Changes to a minibinder against LptC

The target was the bacterial LPS export ABC transporter periplasmic protein LptC.

Target sequence: MKYFLIASLFLFISCDKKTDEINKLFYSTNRPMEVAKNIDMIYSDSARILFRMESPILRTLKNDKDKIIEYPQGIKISFLDNNKNANSWLVADRAINKIRQKQFIVRGNVKLFNNKNDKLETSELIWDEKEEILKTNKFVKFTSPDKGDTIYGYGFESNKDFTEFEIKNRLSGKVVEDIIKDIK

Starting binder: ELLELDILGIRIPLSKDDKPYEEKESEDDKYTIKIYNLENGKYKIKVYLYFDKDGNQVFIRLEITKKN

Predicted complex (target, then binder):
Amino acid sequence: MKYFLIASLFLFISCDKKTDEINKLFYSTNRPMEVAKNIDMIYSDSARILFRMESPILRTLKNDKDKIIEYPQGIKISFLDNNKNANSWLVADRAINKIRQKQFIVRGNVKLFNNKNDKLETSELIWDEKEEILKTNKFVKFTSPDKGDTIYGYGFESNKDFTEFEIKNRLSGKVVEDIIKDIK
Amino acid sequence: ELLELDILGIRIPLSKDDKPYEEKESEDDKYTIKIYNLENGKYKIKVYLYFDKDGNQVFIRLEITKKN
Repeated sequence: MKYFLIASLFLFISCDKKTDEINKLFYSTNRPMEVAKNIDMIYSDSARILFRMESPILRTLKNDKDKIIEYPQGIKISFLDNNKNANSWLVADRAINKIRQKQFIVRGNVKLFNNKNDKLETSELIWDEKEEILKTNKFVKFTSPDKGDTIYGYGFESNKDFTEFEIKNRLSGKVVEDIIKDIK
Repeated sequence: ELLELDILGIRIPLSKDDKPYEEKESEDDKYTIKIYNLENGKYKIKVYLYFDKDGNQVFIRLEITKKN
């Protein structure tokens, strides 16, 4: 994989475009000065191992009031048990960690799945570190091999292991057909 | 300077003056790995910096443990 050699100046142009578009939505158009590349991180606290995070680029915004960390080129989070085995996974095109709010927000082709192959797809998901829950108010698509059905709704809440969850405001088949047409 | 990374609100206290705890070649011989054992307040931080044969830093692996 050669996405990461920043000494290769000709790759710089592509990274700048992505970064600028992401930053336009949330902050001033200033480009972050320093970044970490190709990160693989395991985080544990004193009680348990929590997660592994992988991302091609991490950028820290130098504003101590709102300490913001961006992941503009994708992120994968594996939620771990105490044996360091992953039981659920979160993947998205980008993420923002709002440190003071203790919220980790993922956006773009968001997929949450577990080792039972239950899958949730949405445009945005928030990992609330205080409550240790994953949630969104956005449109969601849920699939489960055990149920054989696809469920659509507005809203979702789950524990980090994706073993206890709720799809809120479930939609009927007719309403879903209209919404899927409009989303496309 | 070497790693200005603030992840989960945790600053990684690695500087140019720090000496690696261990330095080794990767098993595929593509990288030199510099390993650091650091602490920052209530965290233990192990950092693995991967350097290609040209000396460029290409990968970062972190193990962060909150102490109790």

All structures and binding effects described here were computed, not measured.

The first trial was L62F, in the binder's sixth strand. L62 lay against target M41 and formed backbone hydrogen bonds with target D40 and I42. The change was predicted to be neutral and was not kept. Phenylalanine preserved those contacts and also reached target I39, suggesting room for a larger hydrophobic group but no reward for it.

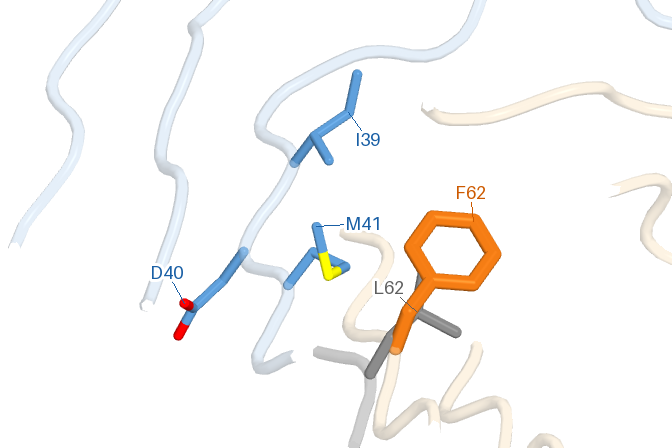
L62F beside target I39, D40 and M41, with the old side chain gray, the new one orange and target residues blue. These views use one predicted model apiece and draw its polar contacts as dashes; the text counts only contacts that most of the models share.

Y43W replaced the binder tyrosine that rested against the target's own Y43. It ranked level with the incumbent, which stayed. Tryptophan kept the aromatic contact, although the pose shifted and binder I7 and I10 lost touch with target M41 and Y43, respectively.

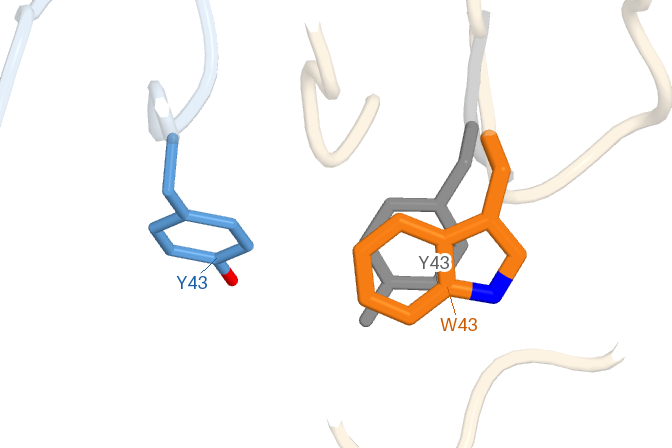
Binder Y43W beside target Y43.

L8V and L62D were tried together. Binder L8 contacted target F51 from a loop, while L62 covered target M41. The pair ranked far worse, and the binder could not be placed reliably. Putting a charge against methionine is a plausible cause, but shortening L8 may also have mattered.

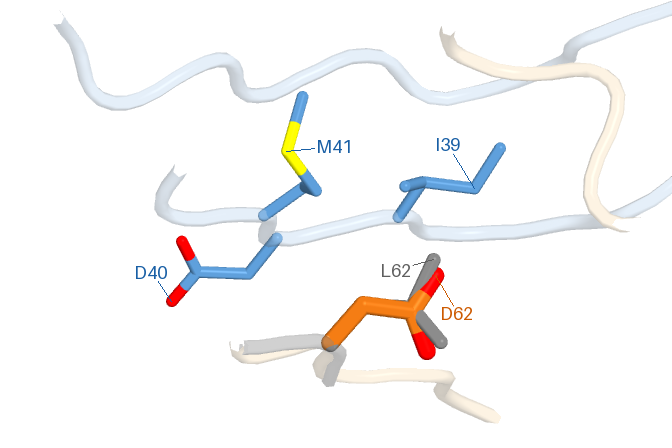
L62D laid onto the earlier pose, near target I39, D40 and M41.

I60V shortened a binder residue that touched target A36 and paired through its backbone with target N38 and D40. This was predicted to bind more tightly and became the incumbent. Valine kept the pairing and met target I39 instead of A36, perhaps letting the strand seat more comfortably. Binder R11 gained a salt bridge to target E34, while binder E4 lost its bridge to target K62 and now lay near E34.

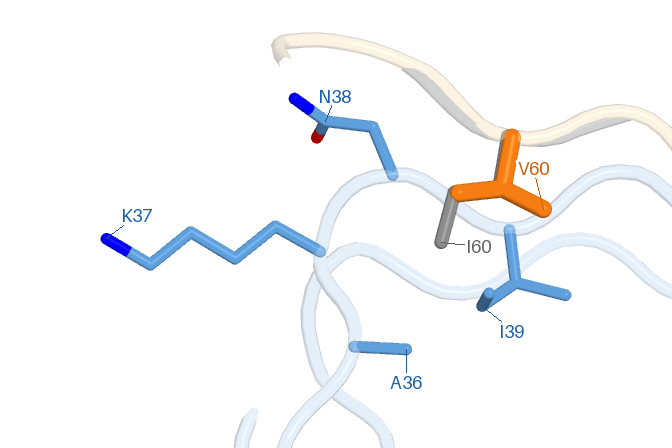
I60V with target A36, K37, N38 and I39.

E4Y removed that binder glutamate, which sat against the like charge of target E34. The variant was predicted to bind far more weakly. In a shifted pose, tyrosine only grazed target Y27, S28 and N30, and binder I7 left target M41, M53 and L58. Losing that hydrophobic patch probably outweighed any relief of repulsion.

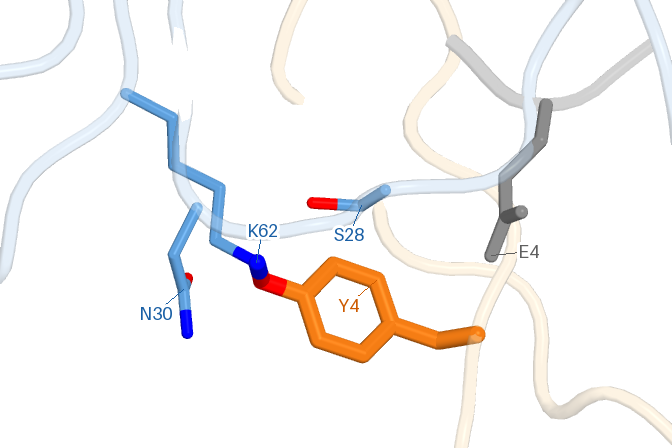
E4Y near target S28, N30 and K62, with the old binder laid onto the new pose.

E4N came paired with F59K. Binder E4 still faced target E34, and F59 lay over target N38 and D40. Together the changes were expected to help, and both entered the incumbent. Asparagine just brushed target E34 and K62, and lysine retained the N38 contact. Removing the repulsion without adding bulk may have contributed, though neither change was tested alone.

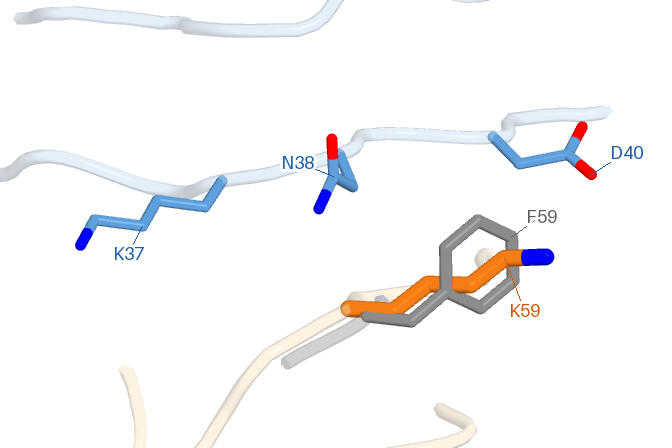
F59K beside target K37, N38 and D40.

L5P altered the binder's first strand, where leucine nestled against target A36 and L58. It ranked worse than the incumbent. Proline touched target E34 instead, and binder I7 lost target M53. Proline's short reach and poor fit in strands could both explain the result.

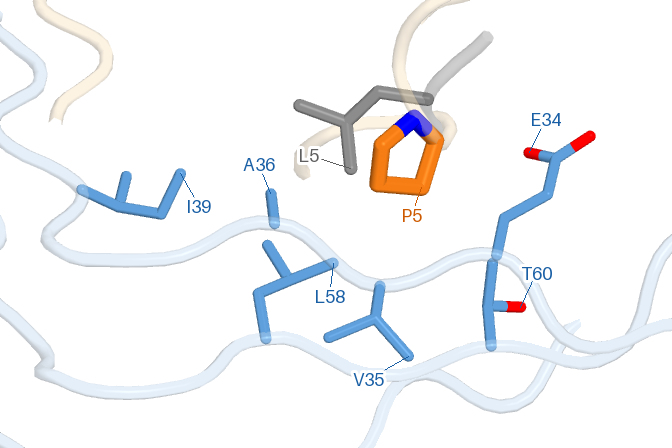
L5P among target E34, A36, I39 and L58.

L5I replaced the same leucine, between target A36 and L58, with its isomer. The change was predicted to be beneficial and was carried forward. Isoleucine held the same partners while binder I7 lost target M53, so the contacts do not explain the gain. A side chain branched near the backbone may have favored the strand while keeping enough reach.

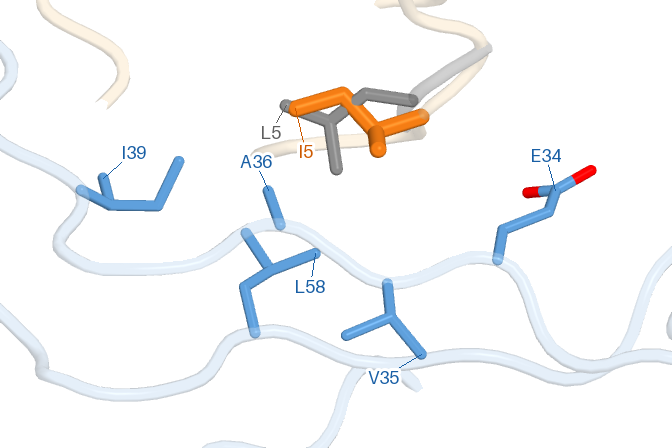
L5I among target E34, A36, I39 and L58.

I10D changed a residue of the binder's second strand that had only slight contact with target Y43. It was expected to hurt badly. Aspartate found no steady partner, and binder I5 and D6 lost target A36 and I69, respectively. The isoleucine may have mattered mainly by supporting the binder's own strands.

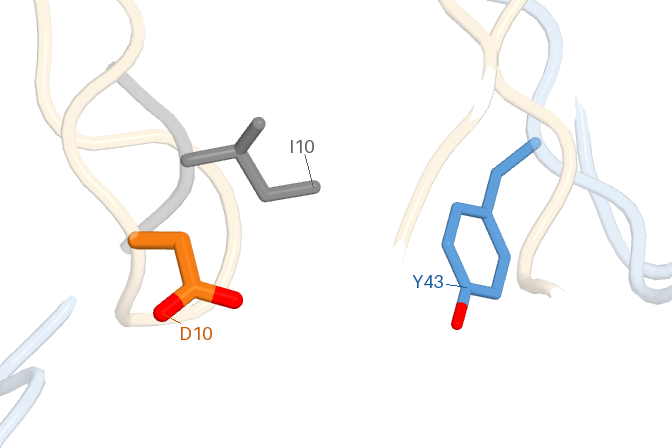
I10D near target Y43.

I5V and K66R were made together. Binder I5 touched target A36 and L58, while K66 lay against target D45 and bonded through its backbone to target S44. The combination was predicted to bind worse. Valine kept L58 but traded A36 for E34, and arginine added a backbone bond to target S46. The loss of A36 echoed L5P and suggests valine was too short, although the two changes cannot be separated.

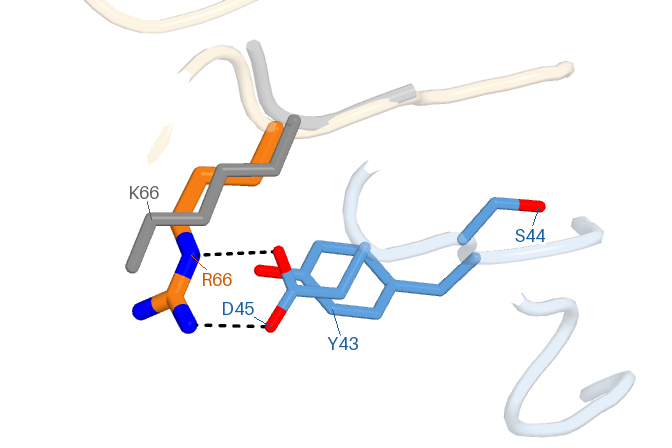
K66R beside target Y43, S44 and D45.

N4W replaced the binder asparagine that skimmed target E34. The ranking was far worse. Tryptophan pressed against E34, while binder I5 slipped off target A36 and D6 off target I69. As with tyrosine, a large ring here seems to have dislodged the first strand.

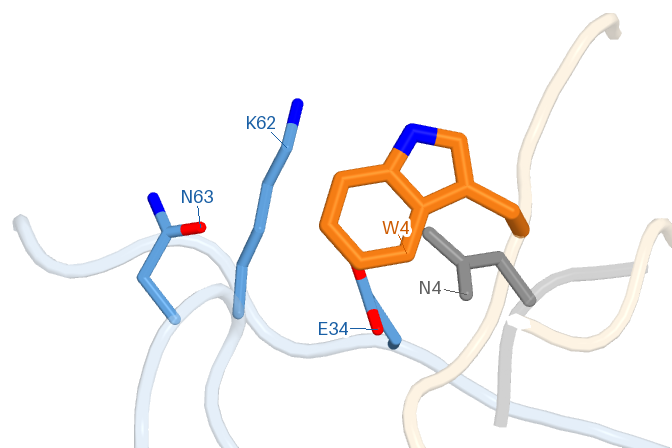
N4W near target E34, K62 and N63.

R11Q removed the binder arginine that formed a salt bridge with target E34. No real effect on binding was predicted, and arginine stayed. Glutamine made no lasting target contact, so the bridge was apparently dispensable.

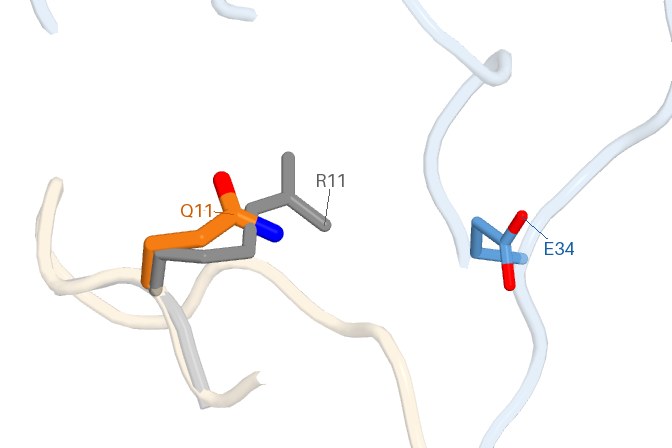
R11Q near target E34.

I7V trimmed a binder side chain resting on target M41 and L58. It ranked about the same as the incumbent and was set aside. Valine reached both partners, which probably explains the tolerance. The salt bridge from binder E1 to target K62 disappeared without evident cost.

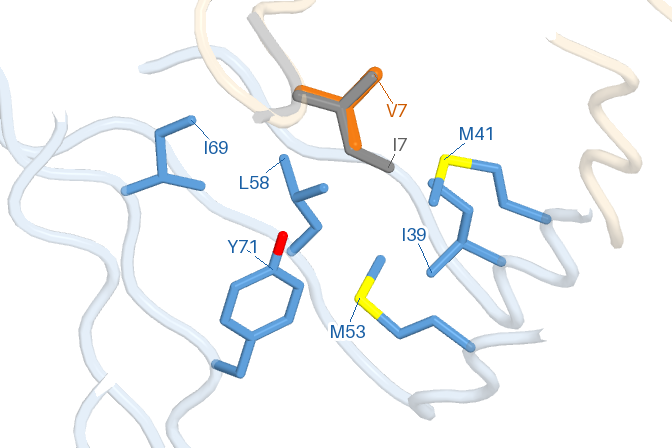
I7V among target I39, M41, M53, L58, I69 and Y71.

K66H replaced the binder lysine alongside target S44 and D45. Predicted binding was essentially unchanged, and the incumbent stood. Histidine kept both contacts and added a backbone bond to target S46, suggesting that a full positive charge was unnecessary here.

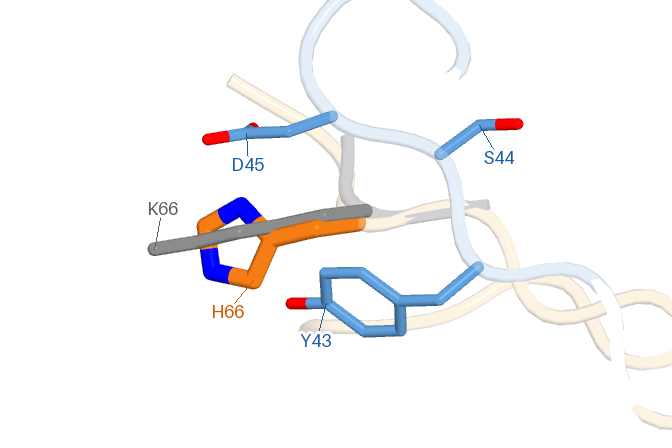
K66H beside target Y43, S44 and D45.

V58S altered a binder residue whose backbone hydrogen-bonded to target N38. This was predicted to be neutral and was not adopted. Serine made the same bond, as expected for an interaction that does not use the side chain.

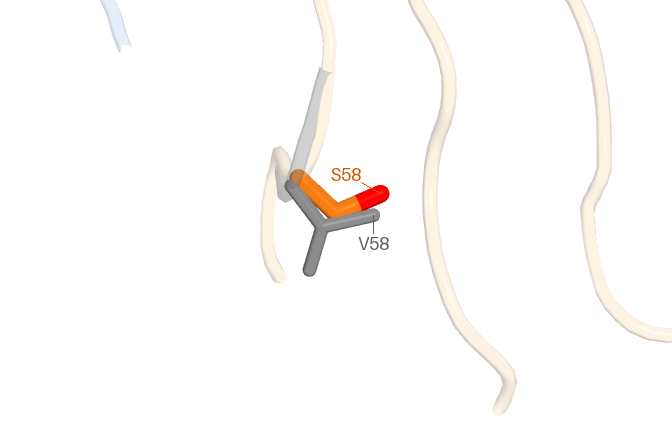
V58S, with no target residue close enough to be drawn.

K59L exchanged the binder lysine lying against target N38. The variant ranked neither better nor worse, so lysine remained. Leucine also touched N38, implying that the charge contributed little.

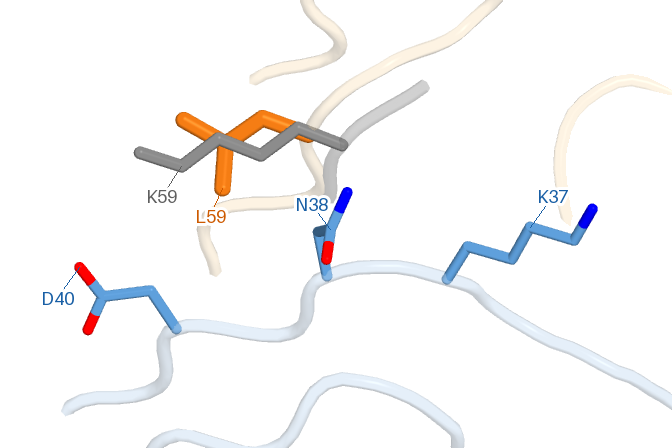
K59L beside target K37, N38 and D40.

The best design carried E4N, L5I, F59K and I60V. It ranked far better than the start, with a confidently predicted interface.

Final binder: ELLNIDILGIRIPLSKDDKPYEEKESEDDKYTIKIYNLENGKYKIKVYLYFDKDGNQVKVRLEITKKN

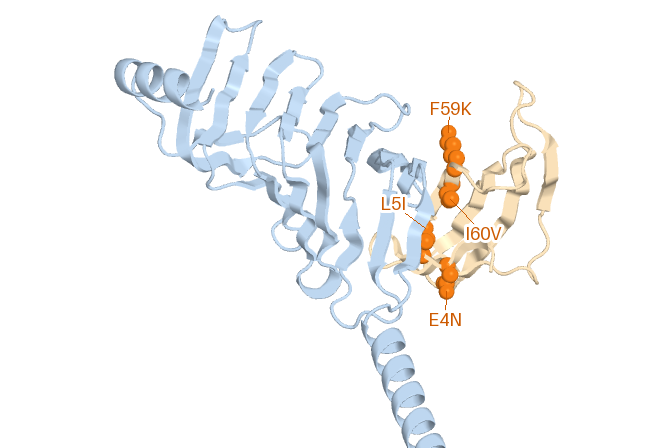
The final complex, with the target pale blue, the binder pale orange and side chains that differ from the start as orange spheres.

The predictions favored a binder that pairs a strand with target K37 through S44, using the backbones of binder positions 60, 62 and 64, and covers the neighboring hydrophobic surface. Valine was preferred to isoleucine at 60, and either leucine or phenylalanine served at 62, over target M41. In the binder's first strand, isoleucine was best at 5, spanning target A36 and L58, and isoleucine or valine suited 7. Binder L8, I64 and Y43 completed the modelled cover over target F51, F104, M41 and Y43, though L8 was never changed alone and I64 was untested.

The predictions also favored keeping isoleucine at binder position 10 and, less certainly, a small neutral residue at 4. Binder positions 11, 58, 59 and 66 tolerated substitution, and the peripheral salt bridges appeared to count for little. The choices to avoid were large aromatics at 4, proline at 5 and aspartate at 10, along with the pairs L8V with L62D and I5V with K66R.